Biochemist: The target is a bacterial antibiotic biosynthesis monooxygenase: MTVLVTAEVQGQTRQGYEGMFSALSDGLKQAPGFVLHTAHPIEGGWRIIEVWQSKAEADQFFAKQVAPHLPPGIHPKRSIQELHSLLRS

The starting antibody Fv is: VH: QVQLVQSGAEVKKPGASVKVSCKASGYTFTDYTMHWVRQAPGQGLEWMGWIKIKKRKTNYAQKVQGRVTMTADTSTSTAYMDLRSLRSDDTAVYYCARGDNDDLLDVWGQGTTVTVSS VL: DIVMTQTPLSLSVTPGQPASISCKSSQSVVYGGTTDELYWYLQKPGQPPQLLIYEALFKVSGVPDRFSGSGSGTDFTLKISRVEAEDVGIYYCMQSLQDPYTFGQGTKVEIK

Co-folded model of the target and the binder:
Amino acid sequence: MTVLVTAEVQGQTRQGYEGMFSALSDGLKQAPGFVLHTAHPIEGGWRIIEVWQSKAEADQFFAKQVAPHLPPGIHPKRSIQELHSLLRS
Amino acid sequence: QVQLVQSGAEVKKPGASVKVSCKASGYTFTDYTMHWVRQAPGQGLEWMGWIKIKKRKTNYAQKVQGRVTMTADTSTSTAYMDLRSLRSDDTAVYYCARGDNDDLLDVWGQGTTVTVSS
Amino acid sequence: DIVMTQTPLSLSVTPGQPASISCKSSQSVVYGGTTDELYWYLQKPGQPPQLLIYEALFKVSGVPDRFSGSGSGTDFTLKISRVEAEDVGIYYCMQSLQDPYTFGQGTKVEIK
């Protein structure tokens, strides 16, 4: 089931996010189940919003490619919701 | 470097009080929750409660409710745990731990040994 | 209170061999239908606990690749693919879904 993944990353900076994005974007594009990635600043950090074809695929990518490479002390708070509909251009 | 440094060991008699300090450095003190966890000799870990530093809101484990007060001094980036009416079964190592996203205890102090004996 | 039960309570492992630690909660520790509020800590001899894994699955930065977490709901596992001498200590699971936060009794890992 397609899912919306929201991560709030307290303590993340613009420079930190851009470094992670640069390091991960090729892997994301090729990751099984990846659909899209967006991000924007929030008070005290950054918010990431992604769509994945399944929770399991999103969790696998995060566990293997994201979590181990985050800066020390940065632990995104994730929420995951099943998507009812998805329309793309 | 994120660091929590606790006050030194204490020896107390039953009925006394102890106040353990936990000085934070390397991060914005008010953006995190501070937890207190204790460990009796040869025993496992026991959560005692937390303080949300910015709002000064506290939540205590029922086992210590009424005997514990958790406070913070933002001017010195120091959290305190005051445990009153000490009993011999309060003998333990007391840890402070920083709570990221409230409940993720990612950085711990070195521990403070409190011994309660007659 | 949510009771966290670890098995085994003690584990003696030949260096380089795998180890597996089970943690079972008395009720689901899932928040919002998706997130397991389940954490793994290692307490090395003479040291404070250190966080290894959060939300059942995710290693903290700097934790060696030989560690992995799995499971969901009430049944969780910490695996060490090849135990090394520095892995000696007591491993604890913890839930934070519900107050009071509770730890398992601990699993002592030793080298035989």
């Amino acid at each position: 089931m397609t899912v919306l993944v929201t991560a709030e990353v307290q303590g993340q900076t613009r420079q930190g996010y851009e470094g992670m994005f640069s390091a991960l974007s090729d892997g994301l594009k090729q990751a099984p189940g990846f659909v899209l990635h967006t991000a924007h600043p929030i008070e005290g950090g950054w918010r990431i919003i992604e769509v994945w074809q399944s929770k399991a695929e999103a969790d696998q990518f995060f566990a293997k490619q994201v979590a181990p490479h985050l800066p020390p002390g940065i632990h995104p708070k994730r929420s995951i919701q099943e998507l009812h509909s998805l329309l793309r251009s | 470097q994120v660091q929590l440094v606790q006050s030194g060991a204490e020896v107390k008699k039953p009925g006394a009080s102890v106040k353990v300090s936990c000085k934070a450095s390397g991060y914005t003190f008010t953006d995190y929750t501070m937890h207190w966890v204790r460990q009796a000799p040869g025993q496992g870990l026991e959560w005692m409660g937390w303080i949300k530093i910015k709002k000064r809101k506290t939540n205590y484990a029922q086992k210590v409710q009424g005997r514990v007060t958790m406070t913070a001094d933002t001017s010195t980036s120091t959290a305190y745990m005051d445990l009153r009416s000490l009993r011999s079964d309060d003998t333990a190592v007391y840890y402070c731990a920083r709570g990221d996203n409230d409940d993720l205890l990612d950085v711990w102090g070195q521990g403070t040994t409190v011994t309660v004996s007659s | 209170d949510i009771v966290m039960t670890q098995t085994p309570l003690s584990l003696s492992v030949t260096p380089g061999q795998p180890a597996s630690i089970s943690c079972k909660s008395s009720q689901s520790v899932v928040y919002g239908g998706t997130t397991d509020e389940l954490y793994w800590y290692l307490q090395k001899p003479g040291q404070p606990p250190q966080l290894l894994i959060y939300e059942a699955l995710f290693k903290v930065s700097g934790v060696p690749d030989r560690f992995s977490g799995s499971g969901s709901g009430t049944d969780f596992t910490l695996k060490i693919s090849r135990v090394e001498a520095e892995d000696v200590g007591i491993y604890y699971c913890m839930q934070s879904l519900q107050d009071p936060y509770t730890f398992g009794q601990g699993t002592k890992v030793e080298i035989k």

Structural biologist: All structures and binding effects here are predictions, so experiments might show something different.

Biochemist: Numbering each chain sequentially, what does light G32E/K59R do?

Structural biologist: It is predicted to be advantageous and becomes the parent sequence. Light Lys59 only grazes target Ala67 and Pro68, whereas the longer arginine rests against Pro68. Light position 32 makes no lasting contact either way, though neither replacement can be credited alone.

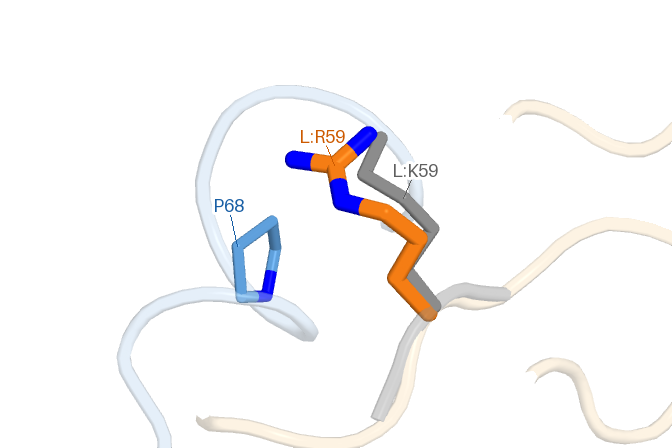
Light K59R near target Pro68, with the old side chain gray, the new one orange and the target blue. In every panel, a dashed line is a polar contact in that particular model; only those that persist from model to model count as bonds in the text.

Biochemist: What about light L57S?

Structural biologist: It is predicted to be very damaging. Light Leu57 lies against Asp59 on a target helix. Serine may be too small to cover that surface, but this candidate cannot be placed reliably.

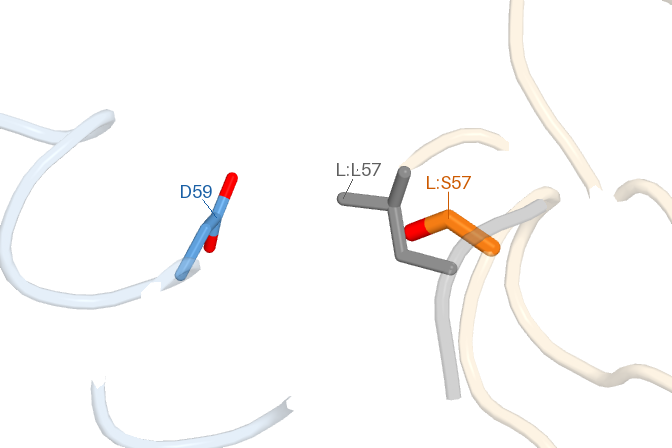
Light L57S near target Asp59.

Biochemist: And heavy D102N with light T34N?

Structural biologist: The pair underperforms in silico. Light Asn34 still touches target Lys55 but loses threonine's hydrogen bond to it and its contact with Ile80. Heavy Asn102 reaches target Lys77, while heavy Asp100 and Asn101 lose their hydrogen bonds to target His75. Those losses may outweigh the gains, and either replacement could be responsible.

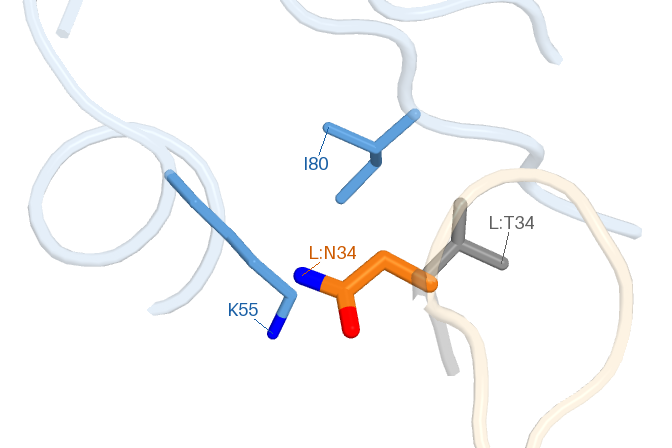
Light T34N with target Lys55 and Ile80.

Biochemist: How does light Y54W/F58L fare?

Structural biologist: It is predicted to be very harmful. Light Trp54 keeps tyrosine's contact with target His75 and adds Leu70. Light Leu58 still meets target Phe62 and Ala63 but no longer reaches Arg78. Both ring shapes may matter, though their effects are not separated here.

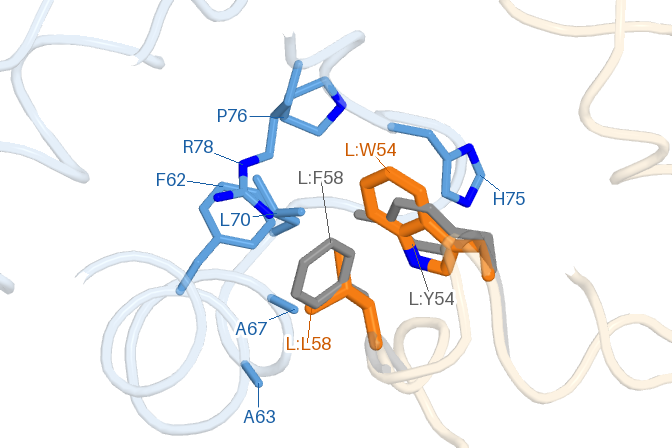
Light Y54W/F58L among target Phe62, Ala63, Leu70, His75 and Arg78.

Biochemist: What happens with light T34L?

Structural biologist: It underperforms badly in silico. Leucine touches target Lys55, Ile80 and Gln81, but the hydrogen bond from its backbone to Lys55 disappears. This loop position seems to prefer a smaller, polar side chain.

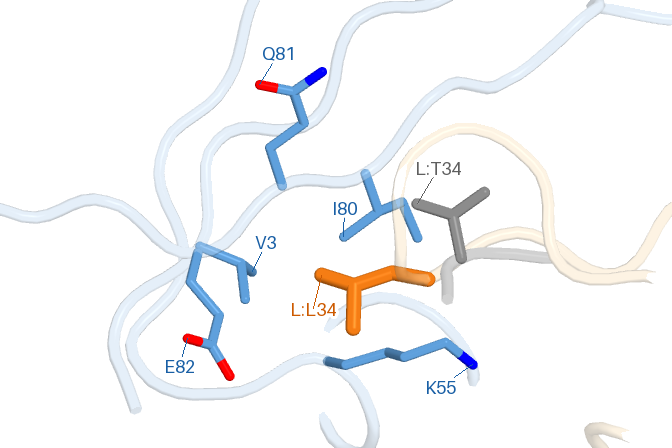
Light T34L beside target Lys55, Ile80 and Gln81.

Biochemist: And heavy N101Y?

Structural biologist: That is predicted to be harmful. Heavy Asn101 hydrogen-bonds to the target His75 backbone and leans on Lys77. Tyrosine keeps both and adds bonds to the target backbone at Glu8 and Gln10. Light Arg59 slips off target Pro68, but the contacts do not readily explain the result.

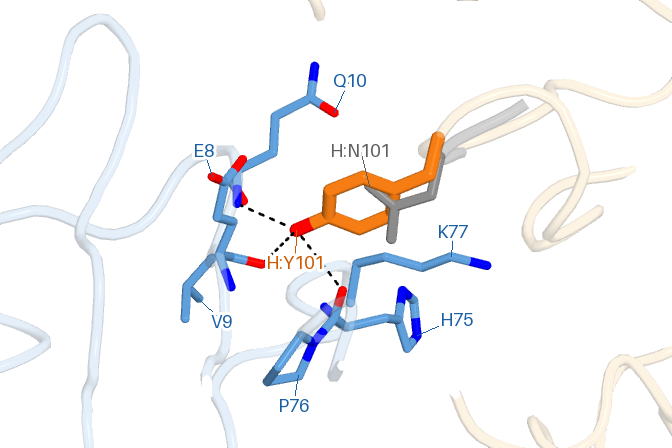
Heavy N101Y with target Glu8, Gln10, His75 and Lys77.

Biochemist: What of heavy D106N with light R59H?

Structural biologist: This candidate is predicted to be severely damaging. In the parent sequence, heavy Asp106 meets target His75 and light Arg59 meets target Pro68. No trustworthy arrangement emerges after the replacements, so the cause is unclear.

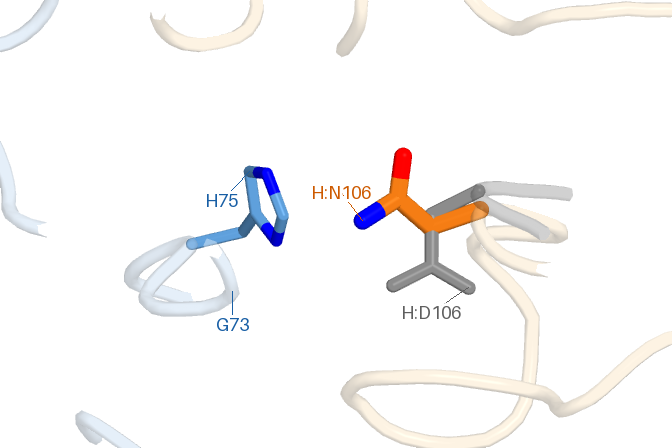
Heavy D106N near target Gly73 and His75.

Biochemist: And heavy D106Y with light Y31N?

Structural biologist: It strongly outperforms the parent sequence in silico and takes its place. Heavy Tyr106 covers target Gly73 as well as His75, plausibly because a broad ring suits that loop. Heavy Asp103 gains a salt bridge to target Lys77, although heavy Asp100 loses its bond to His75. Light position 31 has no stable contact before or after, yet could contribute.

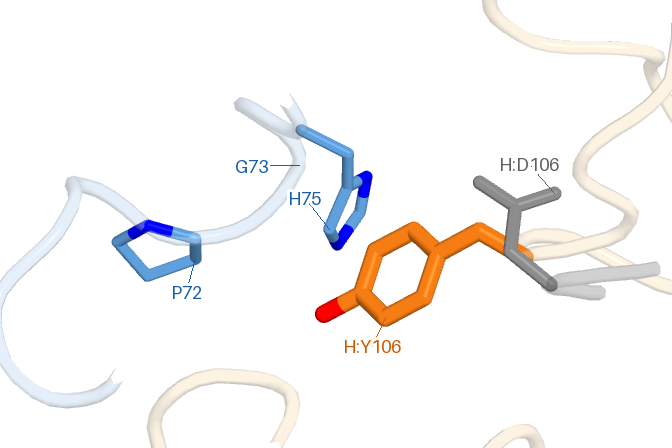
Heavy D106Y beside target Pro72, Gly73 and His75.

Biochemist: How about heavy D103Q with light R59D?

Structural biologist: Together they are predicted to be very harmful. Neutral heavy Gln103 gives up the salt bridge to target Lys77. Light Arg59 only skims target Ala67 and Pro68 in this parent sequence, and aspartate skims just Ala67. Either change in charge could matter.

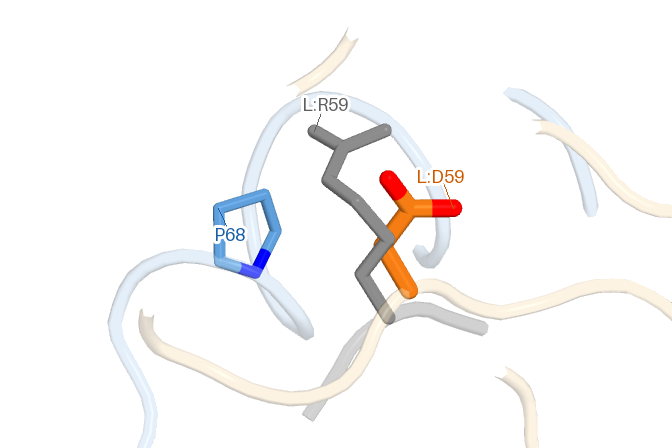
Light R59D near target Pro68.

Biochemist: What does light Y54L do?

Structural biologist: In silico, it underperforms by a wide margin. This framework tyrosine sits against target His75, whereas leucine holds no lasting contact, and light Leu57 also leaves target Asp59. The ring probably supplies reach that leucine lacks.

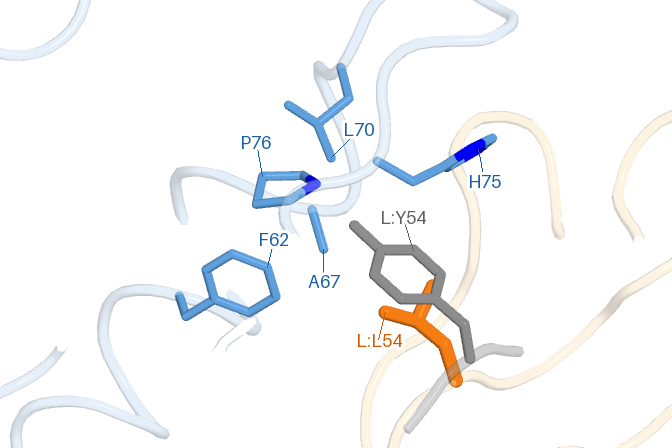
Light Y54L with target Phe62, Leu70 and His75.

Biochemist: And heavy Y106N with light E37Q?

Structural biologist: The combination is predicted to be damaging. Heavy Asn106 retains target His75 but loses Gly73, and light Gln37 loses glutamate's salt bridge to target Lys77. Less surface coverage, lost charge pairing or both could account for it.

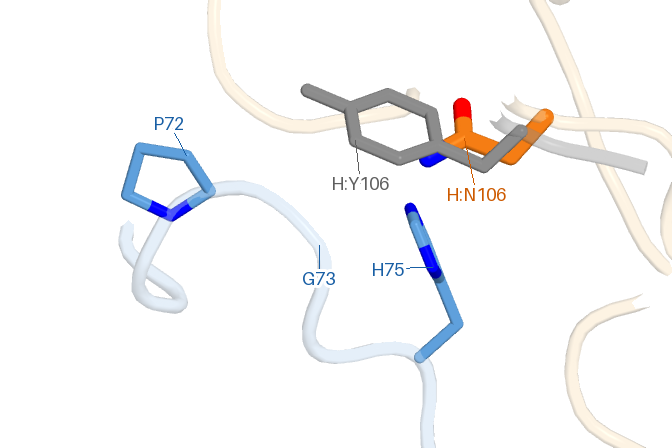
Heavy Y106N beside target Gly73 and His75.

Biochemist: What about heavy N101S?

Structural biologist: It underperforms in silico. Serine preserves the contacts with target Gln10 and Lys77 but misses the hydrogen bond to the His75 backbone. Since tyrosine keeps that bond and also falls short, asparagine's size may matter alongside its bonding.

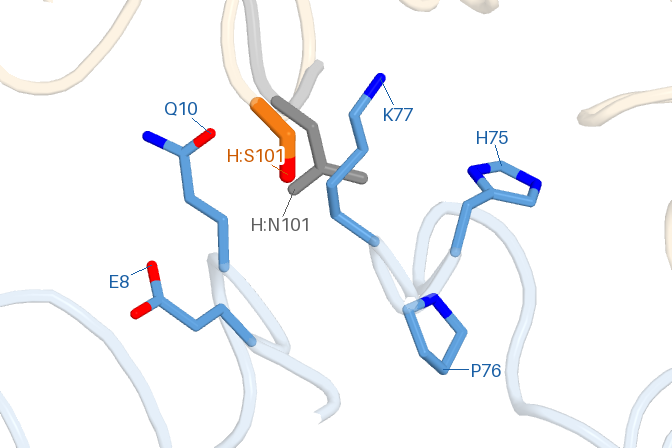
Heavy N101S with target Gln10, His75 and Lys77.

Biochemist: How does light F58W fare?

Structural biologist: It is predicted to be harmful. Tryptophan stays on target Phe62 and Ala63 but trades Arg78 for Asp59, which light Leu57 then loses. Phenylalanine appears better shaped than tryptophan or leucine to span the helix and strand.

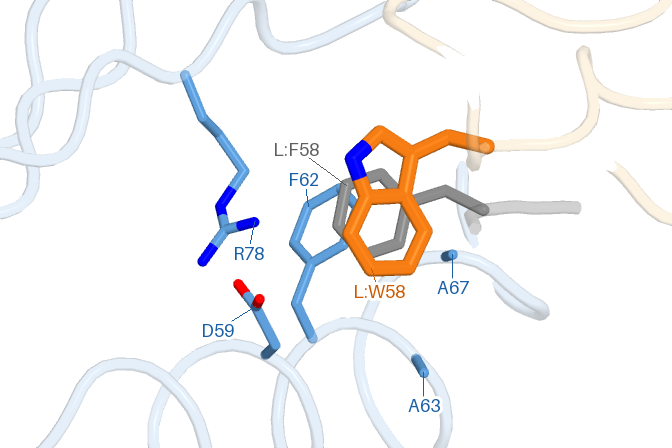
Light F58W among target Asp59, Phe62, Ala63 and Arg78.

Biochemist: And light R59F?

Structural biologist: That replacement is predicted to be highly damaging. Arginine brushes target Ala67 and Pro68, phenylalanine only Ala67. Light Leu57 and Ser61 also lose contact with target Asp59 and Pro68, respectively, suggesting an indirect effect through the binder's loop.

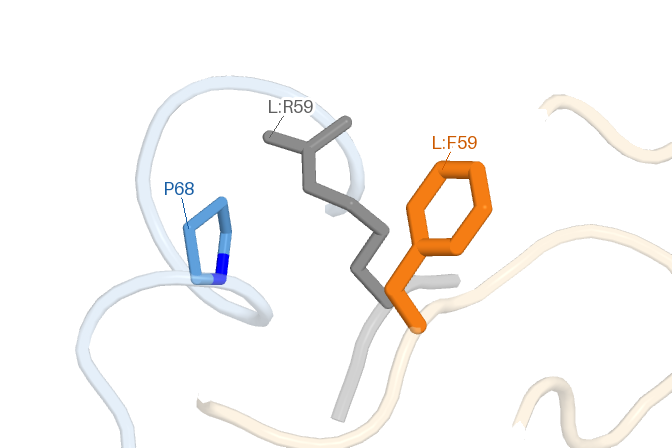
Light R59F near target Pro68.

Biochemist: What does light T34N do alone?

Structural biologist: It is predicted to be helpful and joins the parent sequence. Like threonine, asparagine hydrogen-bonds to the target Ile80 backbone, and it also nestles against that residue. Its earlier showing may reflect the accompanying heavy D102N or the different parent sequence.

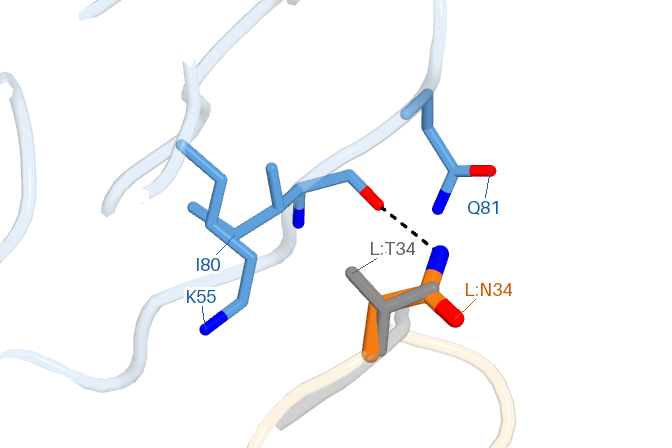
Light T34N beside target Lys55, Ile80 and Gln81.

Biochemist: And heavy D103G with light G33P?

Structural biologist: This candidate underperforms sharply in silico. Light Pro33 keeps glycine's backbone bond to target Ile80 and adds contact with Ile80 and Gln81, but light Asn34 loses its own bond to Ile80. Heavy Gly103 drops what is now a faint contact with target Lys77. Altered flexibility in either loop might be responsible.

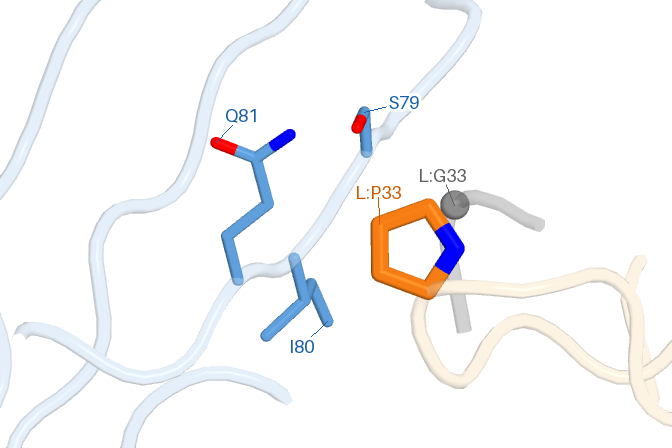
Light G33P with target Ser79, Ile80 and Gln81.

Biochemist: Which candidate is best overall?

Structural biologist: The one carrying heavy D106Y and light Y31N/G32E/T34N/K59R. It far outperforms the start in silico, with a confidently predicted interface: VH: QVQLVQSGAEVKKPGASVKVSCKASGYTFTDYTMHWVRQAPGQGLEWMGWIKIKKRKTNYAQKVQGRVTMTADTSTSTAYMDLRSLRSDDTAVYYCARGDNDDLLYVWGQGTTVTVSS VL: DIVMTQTPLSLSVTPGQPASISCKSSQSVVNEGNTDELYWYLQKPGQPPQLLIYEALFRVSGVPDRFSGSGSGTDFTLKISRVEAEDVGIYYCMQSLQDPYTFGQGTKVEIK

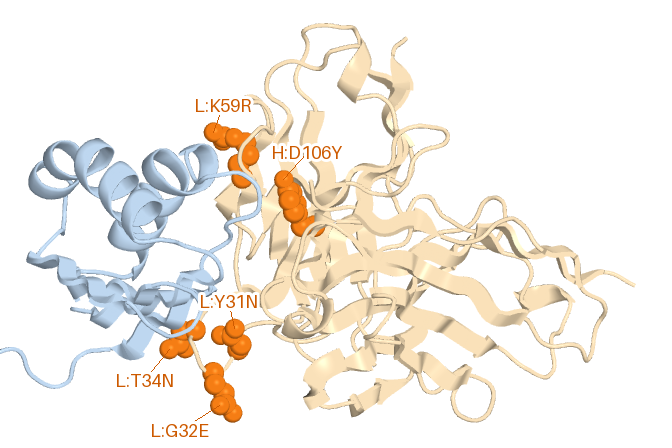
The whole final complex, with the target pale blue, the binder pale orange and side chains differing from the start as orange spheres.

Biochemist: So what does this target want from a binder?

Structural biologist: The predictions favor surrounding target His75 with tyrosines at heavy 106 and light 54, plus heavy Leu104 and hydrogen bonds from heavy Asp100 and Asn101. Target Lys77 pairs with acidic light Glu37 and Glu55. Along the target helix, they favor hydrophobic light Leu57 and Phe58, with light Arg59 near target Pro68. At the target's Ile80 strand, they favor light Gly33 and a small polar neighbor, Asn34, both bonding to the backbone.

They disfavor shrinking light 54 or 57, resizing light 58 or heavy 101, and putting bulky hydrophobic residues at light 34 or 59. Extra contacts alone do not ensure better predicted binding.